# Shaping a minibinder for CCR4-NOT subunit 11

The starting design is a 73-residue minibinder with a leading loop and two helices. It finds no dependable resting place on its target, a sequence from CCR4-NOT transcription complex subunit 11 of Enterobius vermicularis.

Target: MLFQQVDVPQEYLNRFISSCVQRCDDPTLTSASLCRQVRVICVFLSSLMRNKTWNVHPLSIELQSFALKYSNVREAASLYQAILIAMQSEIPKNETEVHPSLKAD

Starting design: NFFFFFFSSSSPAAALLKLMSFFYPQGREILREIAEDDDDDDEVEELEEDFATLLAAAAEDTAAAIEEEARKQ

This is the structural model for those sequences.
């Protein structure tokens, strides 16, 4: 059995993740199945970010929307925080608080 | 033989499927943590089926998109 790290172009991984997220919009999912899918996706993505095997930046807006949509799910709330932390670490701290009108929206 | 299916080709879609295959042992730990919140070990099997279905469908969508872009090259 060949056990080795998979070389996956980040673009293809991002397309895969986006497809996973979009499939949560499937109207045939029961509430229980939807919640489980959301939880698994969120934990999986958090694990990828912790291992630094994946750059969240290209999907950050889409994934923030996803995590906020399901923010009543604990794992989605955790994913949202992890995304915000990851974005702060990658962005130079020129304007840490100036642009976001978080309460405005 | 899940590994054999995922190793049948070196296309970009096969690389994504390999990632999920290698992630499956780690994925079981993730599913276990989620199932602990539900207080029911029987849900692990449903989580695995739901997760496997999601991965397969997403991989098919991704492979189709990648192949279409390759043809445009």
């Amino acid at each position: 059995m060949l056990f080795q790290q998979v070389d996956v172009p980040q673009e293809y991984l991002n397309r895969f993740i986006s497809s996973c997220v979009q499939r949560c919009d499937d109207p045939t999912l029961t509430s229980a199945s939807l919640c489980r899918q959301v939880r698994v996706i969120c934990v999986f993505l958090s694990s990828l970010m912790r291992n630094k095997t994946w750059n969240v930046h290209p999907l950050s807006i889409e994934l923030q929307s996803f995590a906020l949509k399901y923010s009543n799910v604990r794992e989605a709330a955790s994913l949202y925080q992890a995304i915000l932390i990851a974005m702060q670490s990658e962005i130079p701290k020129n304007e840490t608080e100036v642009h976001p009108s978080l309460k405005a929206d | 033989n899940f590994f054999f299916f995922f190793f049948s080709s070196s296309s970009p879609a096969a690389a994504l499927l390999k990632l999920m295959s290698f992630f499956y042992p780690q994925g079981r730990e993730i599913l276990r943590e989620i199932a602990e919140d539900d207080d029911d070990d029987d849900e692990v099997e449903e989580l695995e089926e739901d997760f496997a279905t999601l991965l397969a469908a997403a991989a098919e969508d991704t492979a189709a998109a990648i192949e279409e872009e390759a043809r445009k090259q």

All structures and binding effects here are computed, not measured, and may be mistaken. Each mutant is built on the running best and compared with it. Residues belong to the binder unless marked as the target's.

## The binder's loop and helices

What does F3->H/I34->V do in the loop and first helix?

Prediction: Binding stays about the same. One change adds polarity and the other trims a hydrophobic side chain, but neither design docks reliably.

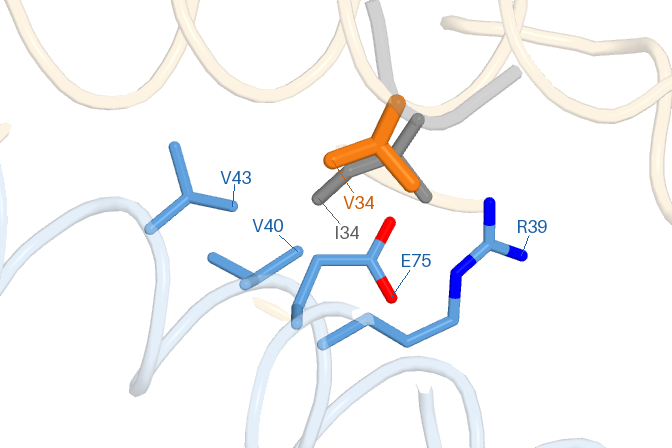
I34->V with target R39, V40 and V43; close-ups show old side chains in gray, new ones in orange and target residues in blue. In every panel, a dashed line is a polar contact in that particular model; only those that persist from model to model count as bonds in the text.

Does L19->Y/E43->Y, a tyrosine in each helix, matter?

Prediction: There is little effect on binding. The rings offer more surface for packing, yet the binder's placement remains uncertain.

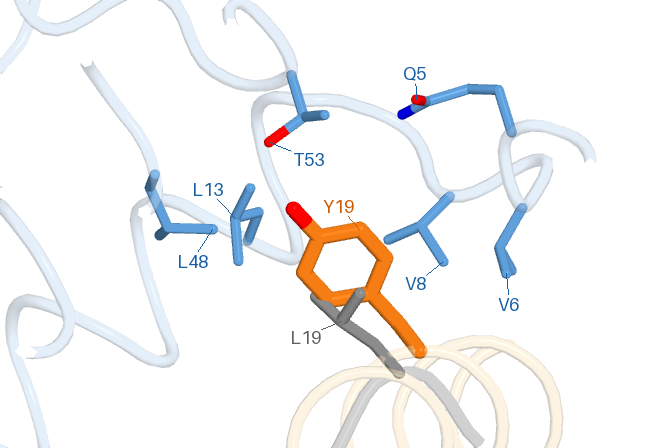
L19->Y with target V6, V8, L13 and L48.

How does L19->G/L54->R fare?

Prediction: The pair is predicted to diminish binding. Losing both leucines removes hydrophobic surface, and glycine can loosen a helix, but without a trustworthy pose these are only possible causes.

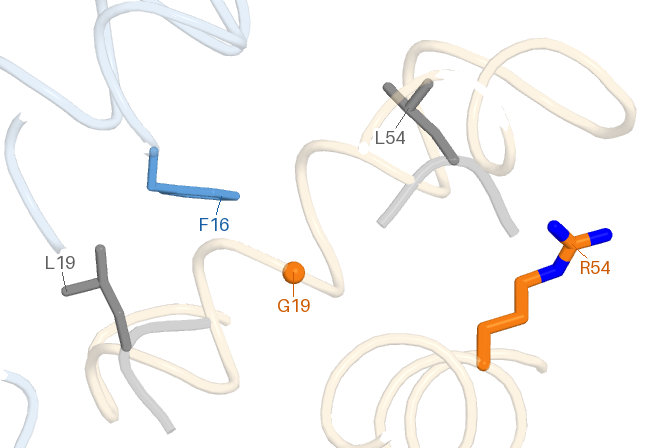
L54->R/L19->G with target F16, the old binder laid onto the new pose.

What follows from L16->Y/D61->P?

Prediction: Expected binding diminishes. Proline lacks a backbone NH and may disturb the second helix, though there are no reliable contacts to explain the result.

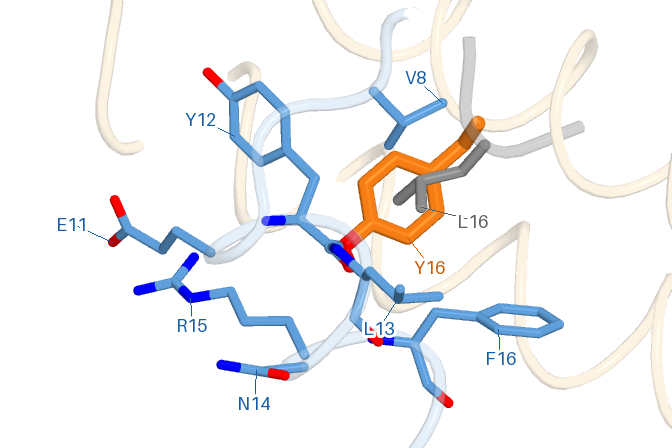
L16->Y with target Y12, L13, R15 and F16.

What about I34->K/A58->L, one change per helix?

Prediction: Binding is essentially unchanged. Adding charge to the first helix and bulk to the second leaves the binder without a settled position.

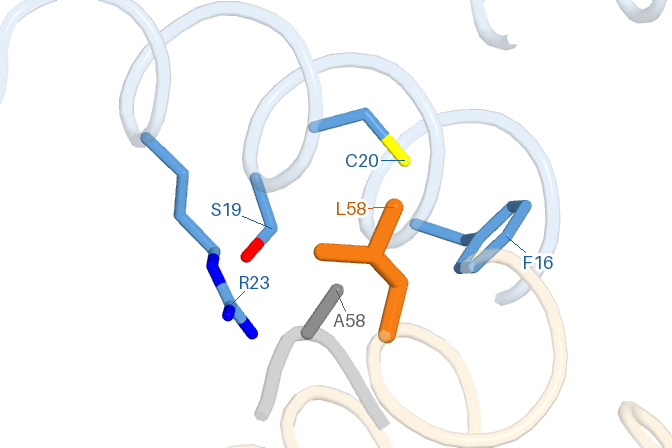
A58->L with target F16, S19, C20 and R23.

Does F7->M/A59->V, in the loop and second helix, make a difference?

Prediction: Binding holds roughly level. V59 now rests against target F16, while M7 finds no lasting partner. The starting design remains the running best.

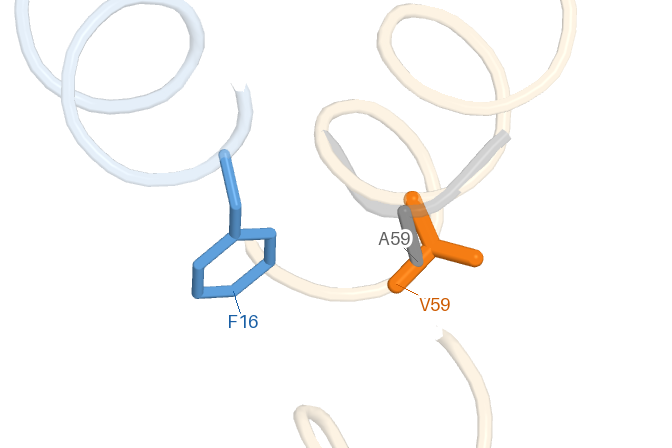
A59->V with target F16.

## The target's helix around R36 and V40

What happens with the neighboring changes E46->A/L47->Y?

Prediction: This mutant is predicted to boost binding and becomes the running best. Where the earlier design had no clear placement, A46 lies against target R36, and Y47 contacts target R36 and V40 while hydrogen bonding to target R39. Tyrosine plausibly suits this mixed surface by pairing a hydrophobic ring with a polar tip, although A46 may share the credit.

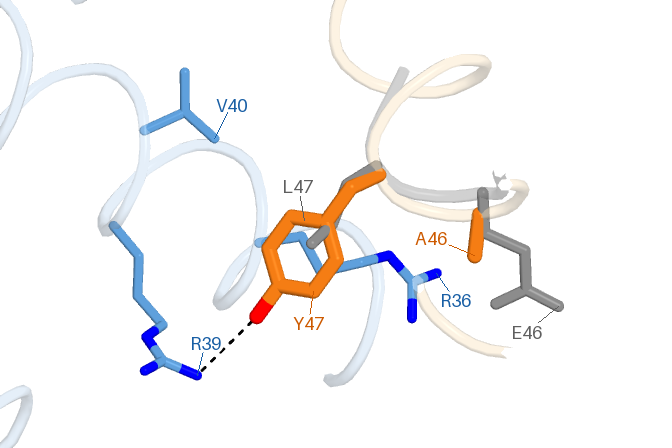
L47->Y/E46->A with target R36, R39 and V40.

What is the effect of L31->A/F51->Y, one change in each helix?

Prediction: Modelled binding gets a boost, and both changes carry forward. L31 and F51 both touched target V40. Now A31 withdraws, while Y51 keeps that contact and reaches target F44. Elsewhere, E33 meets target V43, but F22, A46 and D50 lose contacts with target L48, R36 and S33, respectively. Less crowding around target V40 may help, though the contacts give no clear cause.

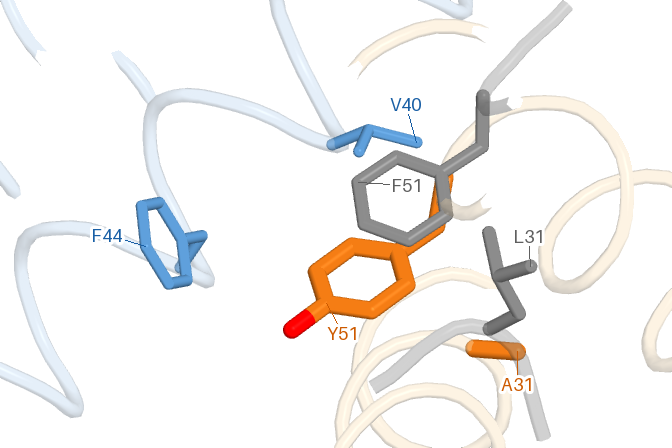
F51->Y/L31->A with target V40 and F44.

## Around the target's F16, Q37 and R15

How does the binder respond to F22->L/L54->R?

Prediction: Binding is predicted to diminish sharply, and the pose becomes unreliable. F22 had no stable contact, whereas L54 nestled among target C20, R23, Q37 and I41. Arginine would bring a long, charged side chain into a partly hydrophobic site beside another arginine. That makes it the likelier cause, although neither mutant containing R54 tests it alone.

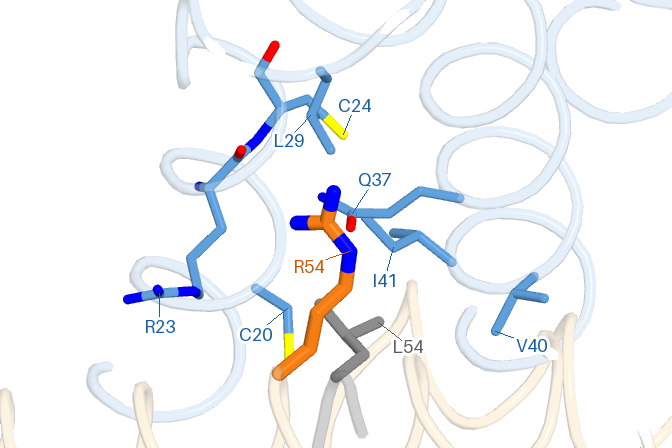
L54->R with target C20, R23, Q37 and I41, the mutant laid onto the earlier design's pose.

What comes of L19->F/A58->S, again one change per helix?

Prediction: Computed binding diminishes. F19 touches target V8, L13 and F16, just as leucine did, but F23 loses target L13 and F16. S58 keeps alanine's contacts with target F16 and C20 and loses target S19. The larger ring may displace F23, or serine's hydroxyl may suit this hydrophobic patch poorly.

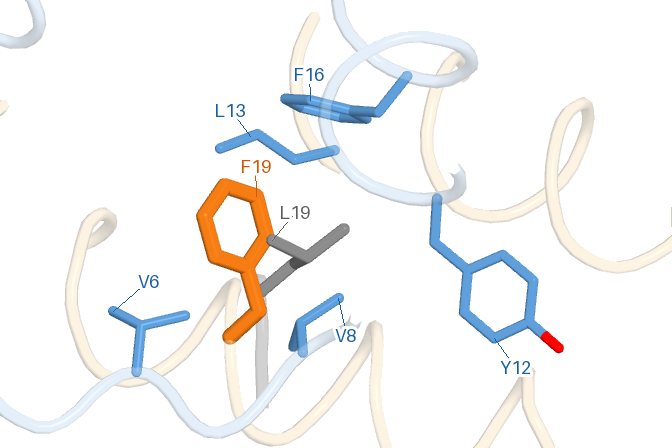
L19->F with target V8, L13 and F16.

Does S8->F/D50->Q, in the loop and second helix, shift binding?

Prediction: Hardly at all, so the running best stands. Position 8 stays off the target. Q50 trades aspartate's salt bridge with target R36 for a hydrogen bond, and lies along target S33, R36 and Q37. Q26 and E29 also reach target L2. A neutral polar side chain seems able to stand in for the acid.

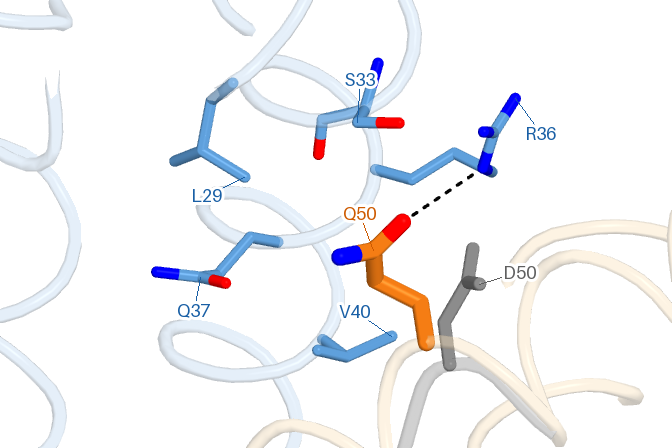
D50->Q with target S33, R36 and Q37.

What does A65->G/E69->K do late in the second helix?

Prediction: It is predicted to diminish binding. E69 formed a salt bridge with target R15 while sitting near the like charge of target E11. K69 reverses this, pairing with target E11 but facing target R15. Position 65 only grazes target R15 either way. The original pairing may be more useful, or glycine may weaken the helix.

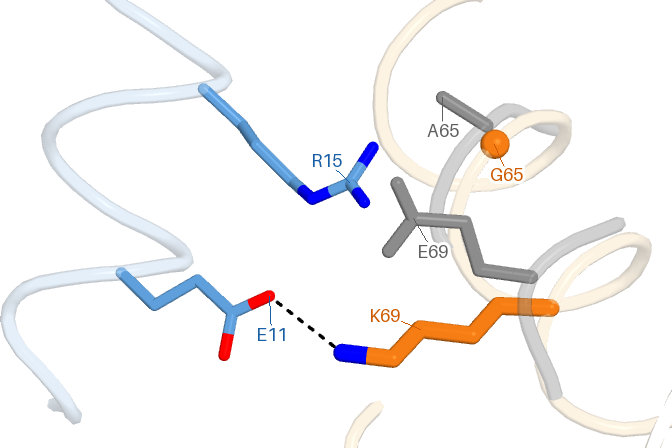
E69->K/A65->G with target E11 and R15.

And L55->F/A65->E, in the same helix?

Prediction: The expected result is diminished binding. F55 keeps leucine's contact with target F16 and adds target C20, while E65 only brushes target R15, as alanine did. E43 and A46 gain contacts with target R36, but L19, E33 and Y51 lose target L13, V43 and F44, respectively. The bulkier ring may nudge the helices out of their fit.

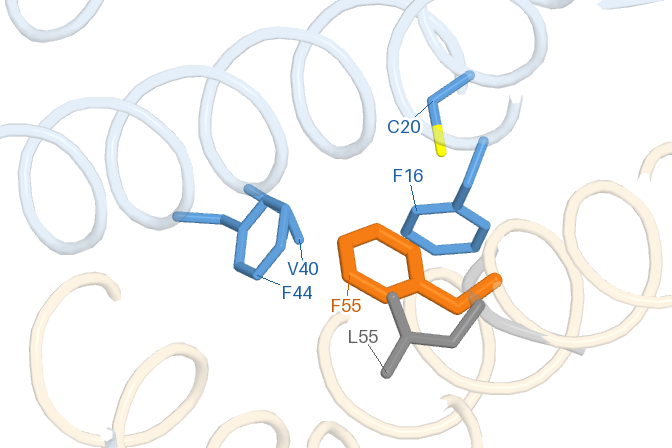
L55->F with target F16, C20 and V40.

## The target's R23, N-terminal loop and F44

What results from M20->H/A57->G, one change in each helix?

Prediction: A boost in computed binding makes this the running best. M20 touched target F16, whereas H20 has no lasting contact. A57 leaned on target R23, and G57 hydrogen bonds to it through the backbone, perhaps because losing the methyl group allows a closer approach. L19 gains target Y12, and F22 gains target F44 and L48, while E33 and I34 lose target V43 and Y51 loses target F44. Either change could drive this rearrangement.

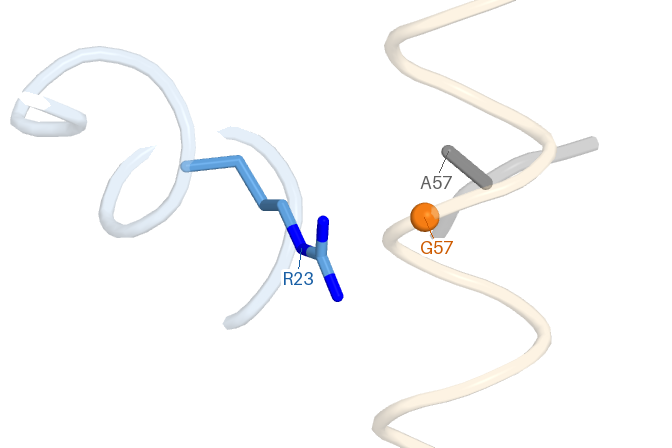
A57->G with target R23.

How does P12->F/K18->E play out in the first helix?

Prediction: This pair is predicted to diminish binding. P12 skimmed target Y12, and F12 makes no stable contact. E18 still touches target V8 and hydrogen bonds to the backbone of target D7, but lysine's salt bridge with that aspartate is gone. Placing an acid beside another acid probably contributes.

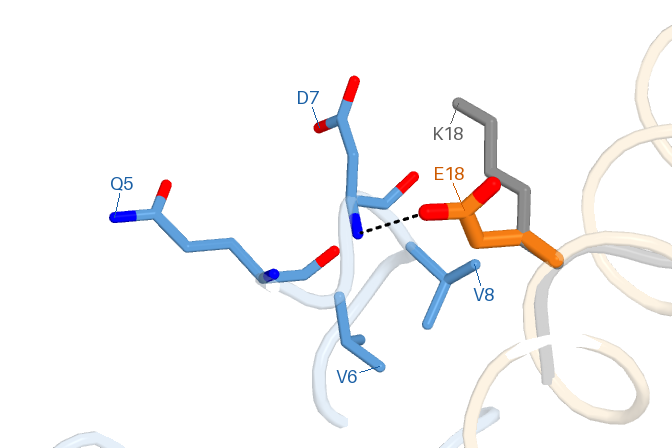
K18->E with target D7 and V8.

What about E29->R/Y51->L, split between the helices?

Prediction: Binding stays much as it was, and neither change is kept. R29 loses glutamate's contact with target M1, and L51 only grazes target V40, where tyrosine sat firmly. Meanwhile, L54 gains target I41 and D50 loses some contact with target R36. Neither original side chain appears essential at this stage.

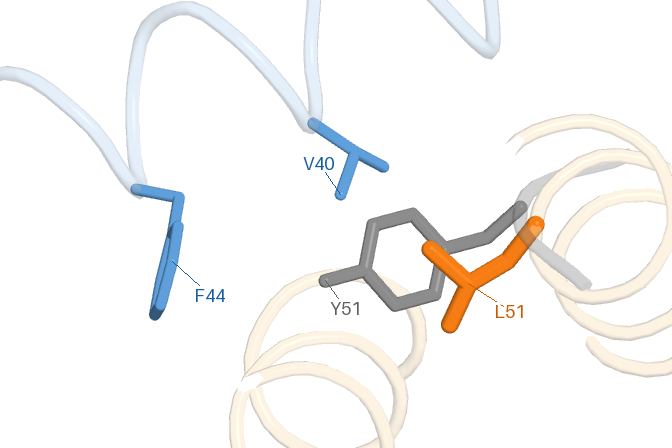
Y51->L with target V40 and F44.

What happens with I30->Y/Y47->F, also split between the helices?

Prediction: Modelled binding diminishes greatly. I30 fitted against target V40, V43 and F44; Y30 gives up target V40 and hydrogen bonds to target S47. F47 still touches target R36 and V40 but lacks the hydroxyl that bonded to target R39. F22 also loses target F44, F23 trades target I17 for L48, and D50 loses a backbone hydrogen bond with target Q37. Crowding at position 30 and the missing hydroxyl could both contribute.

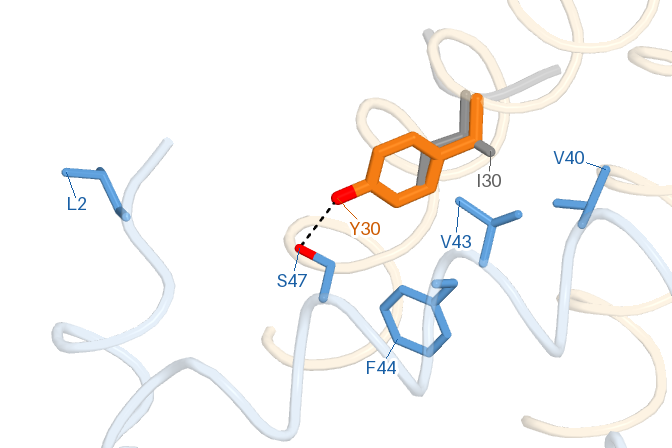
I30->Y with target V40, V43, F44 and S47.

## What the target asks of a binder

The best design carries M20->H/L31->A/E46->A/L47->Y/F51->Y/A57->G. It docks with confidence and is predicted to bind far better than the start.

Final design: NFFFFFFSSSSPAAALLKLHSFFYPQGREIAREIAEDDDDDDEVEAYEEDYATLLAGAAEDTAAAIEEEARKQ

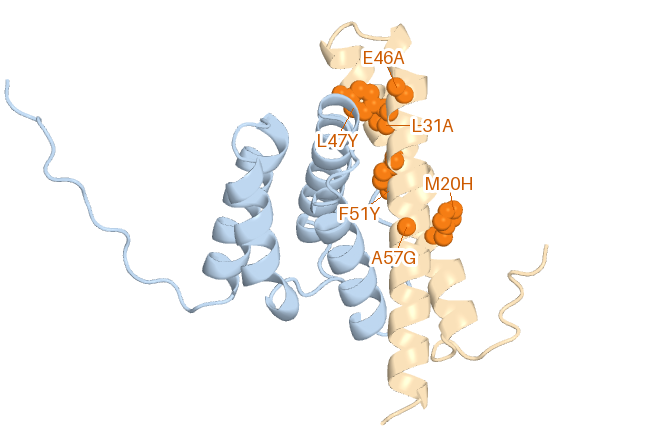
The final complex, with the target pale blue, the binder pale orange and side chains that differ from the start as orange spheres.

The predictions favor a hydrophobic core, with L19, F22, F23 and I30 covering target V8, L13, F16, V40 and F44. L54, L55 and a small A58 continue it across target F16 and C20. Around the core, they favor tyrosine at 47 to reach target R39, glycine at 57 beside target R23, and complementary charges: K18 for target D7, E69 for target R15, D38 for target R39 and R74, and E60 and D61 for target R23. Position 50 appears to accept aspartate or glutamine, and position 51 tyrosine or leucine.

The predictions disfavor arginine at 54, aromatic rings at 30 and 55, phenylalanine at 19, loss of the hydroxyl at 47, and charge reversals at 18 and 69. Because every change came with a partner, these preferences remain inferences.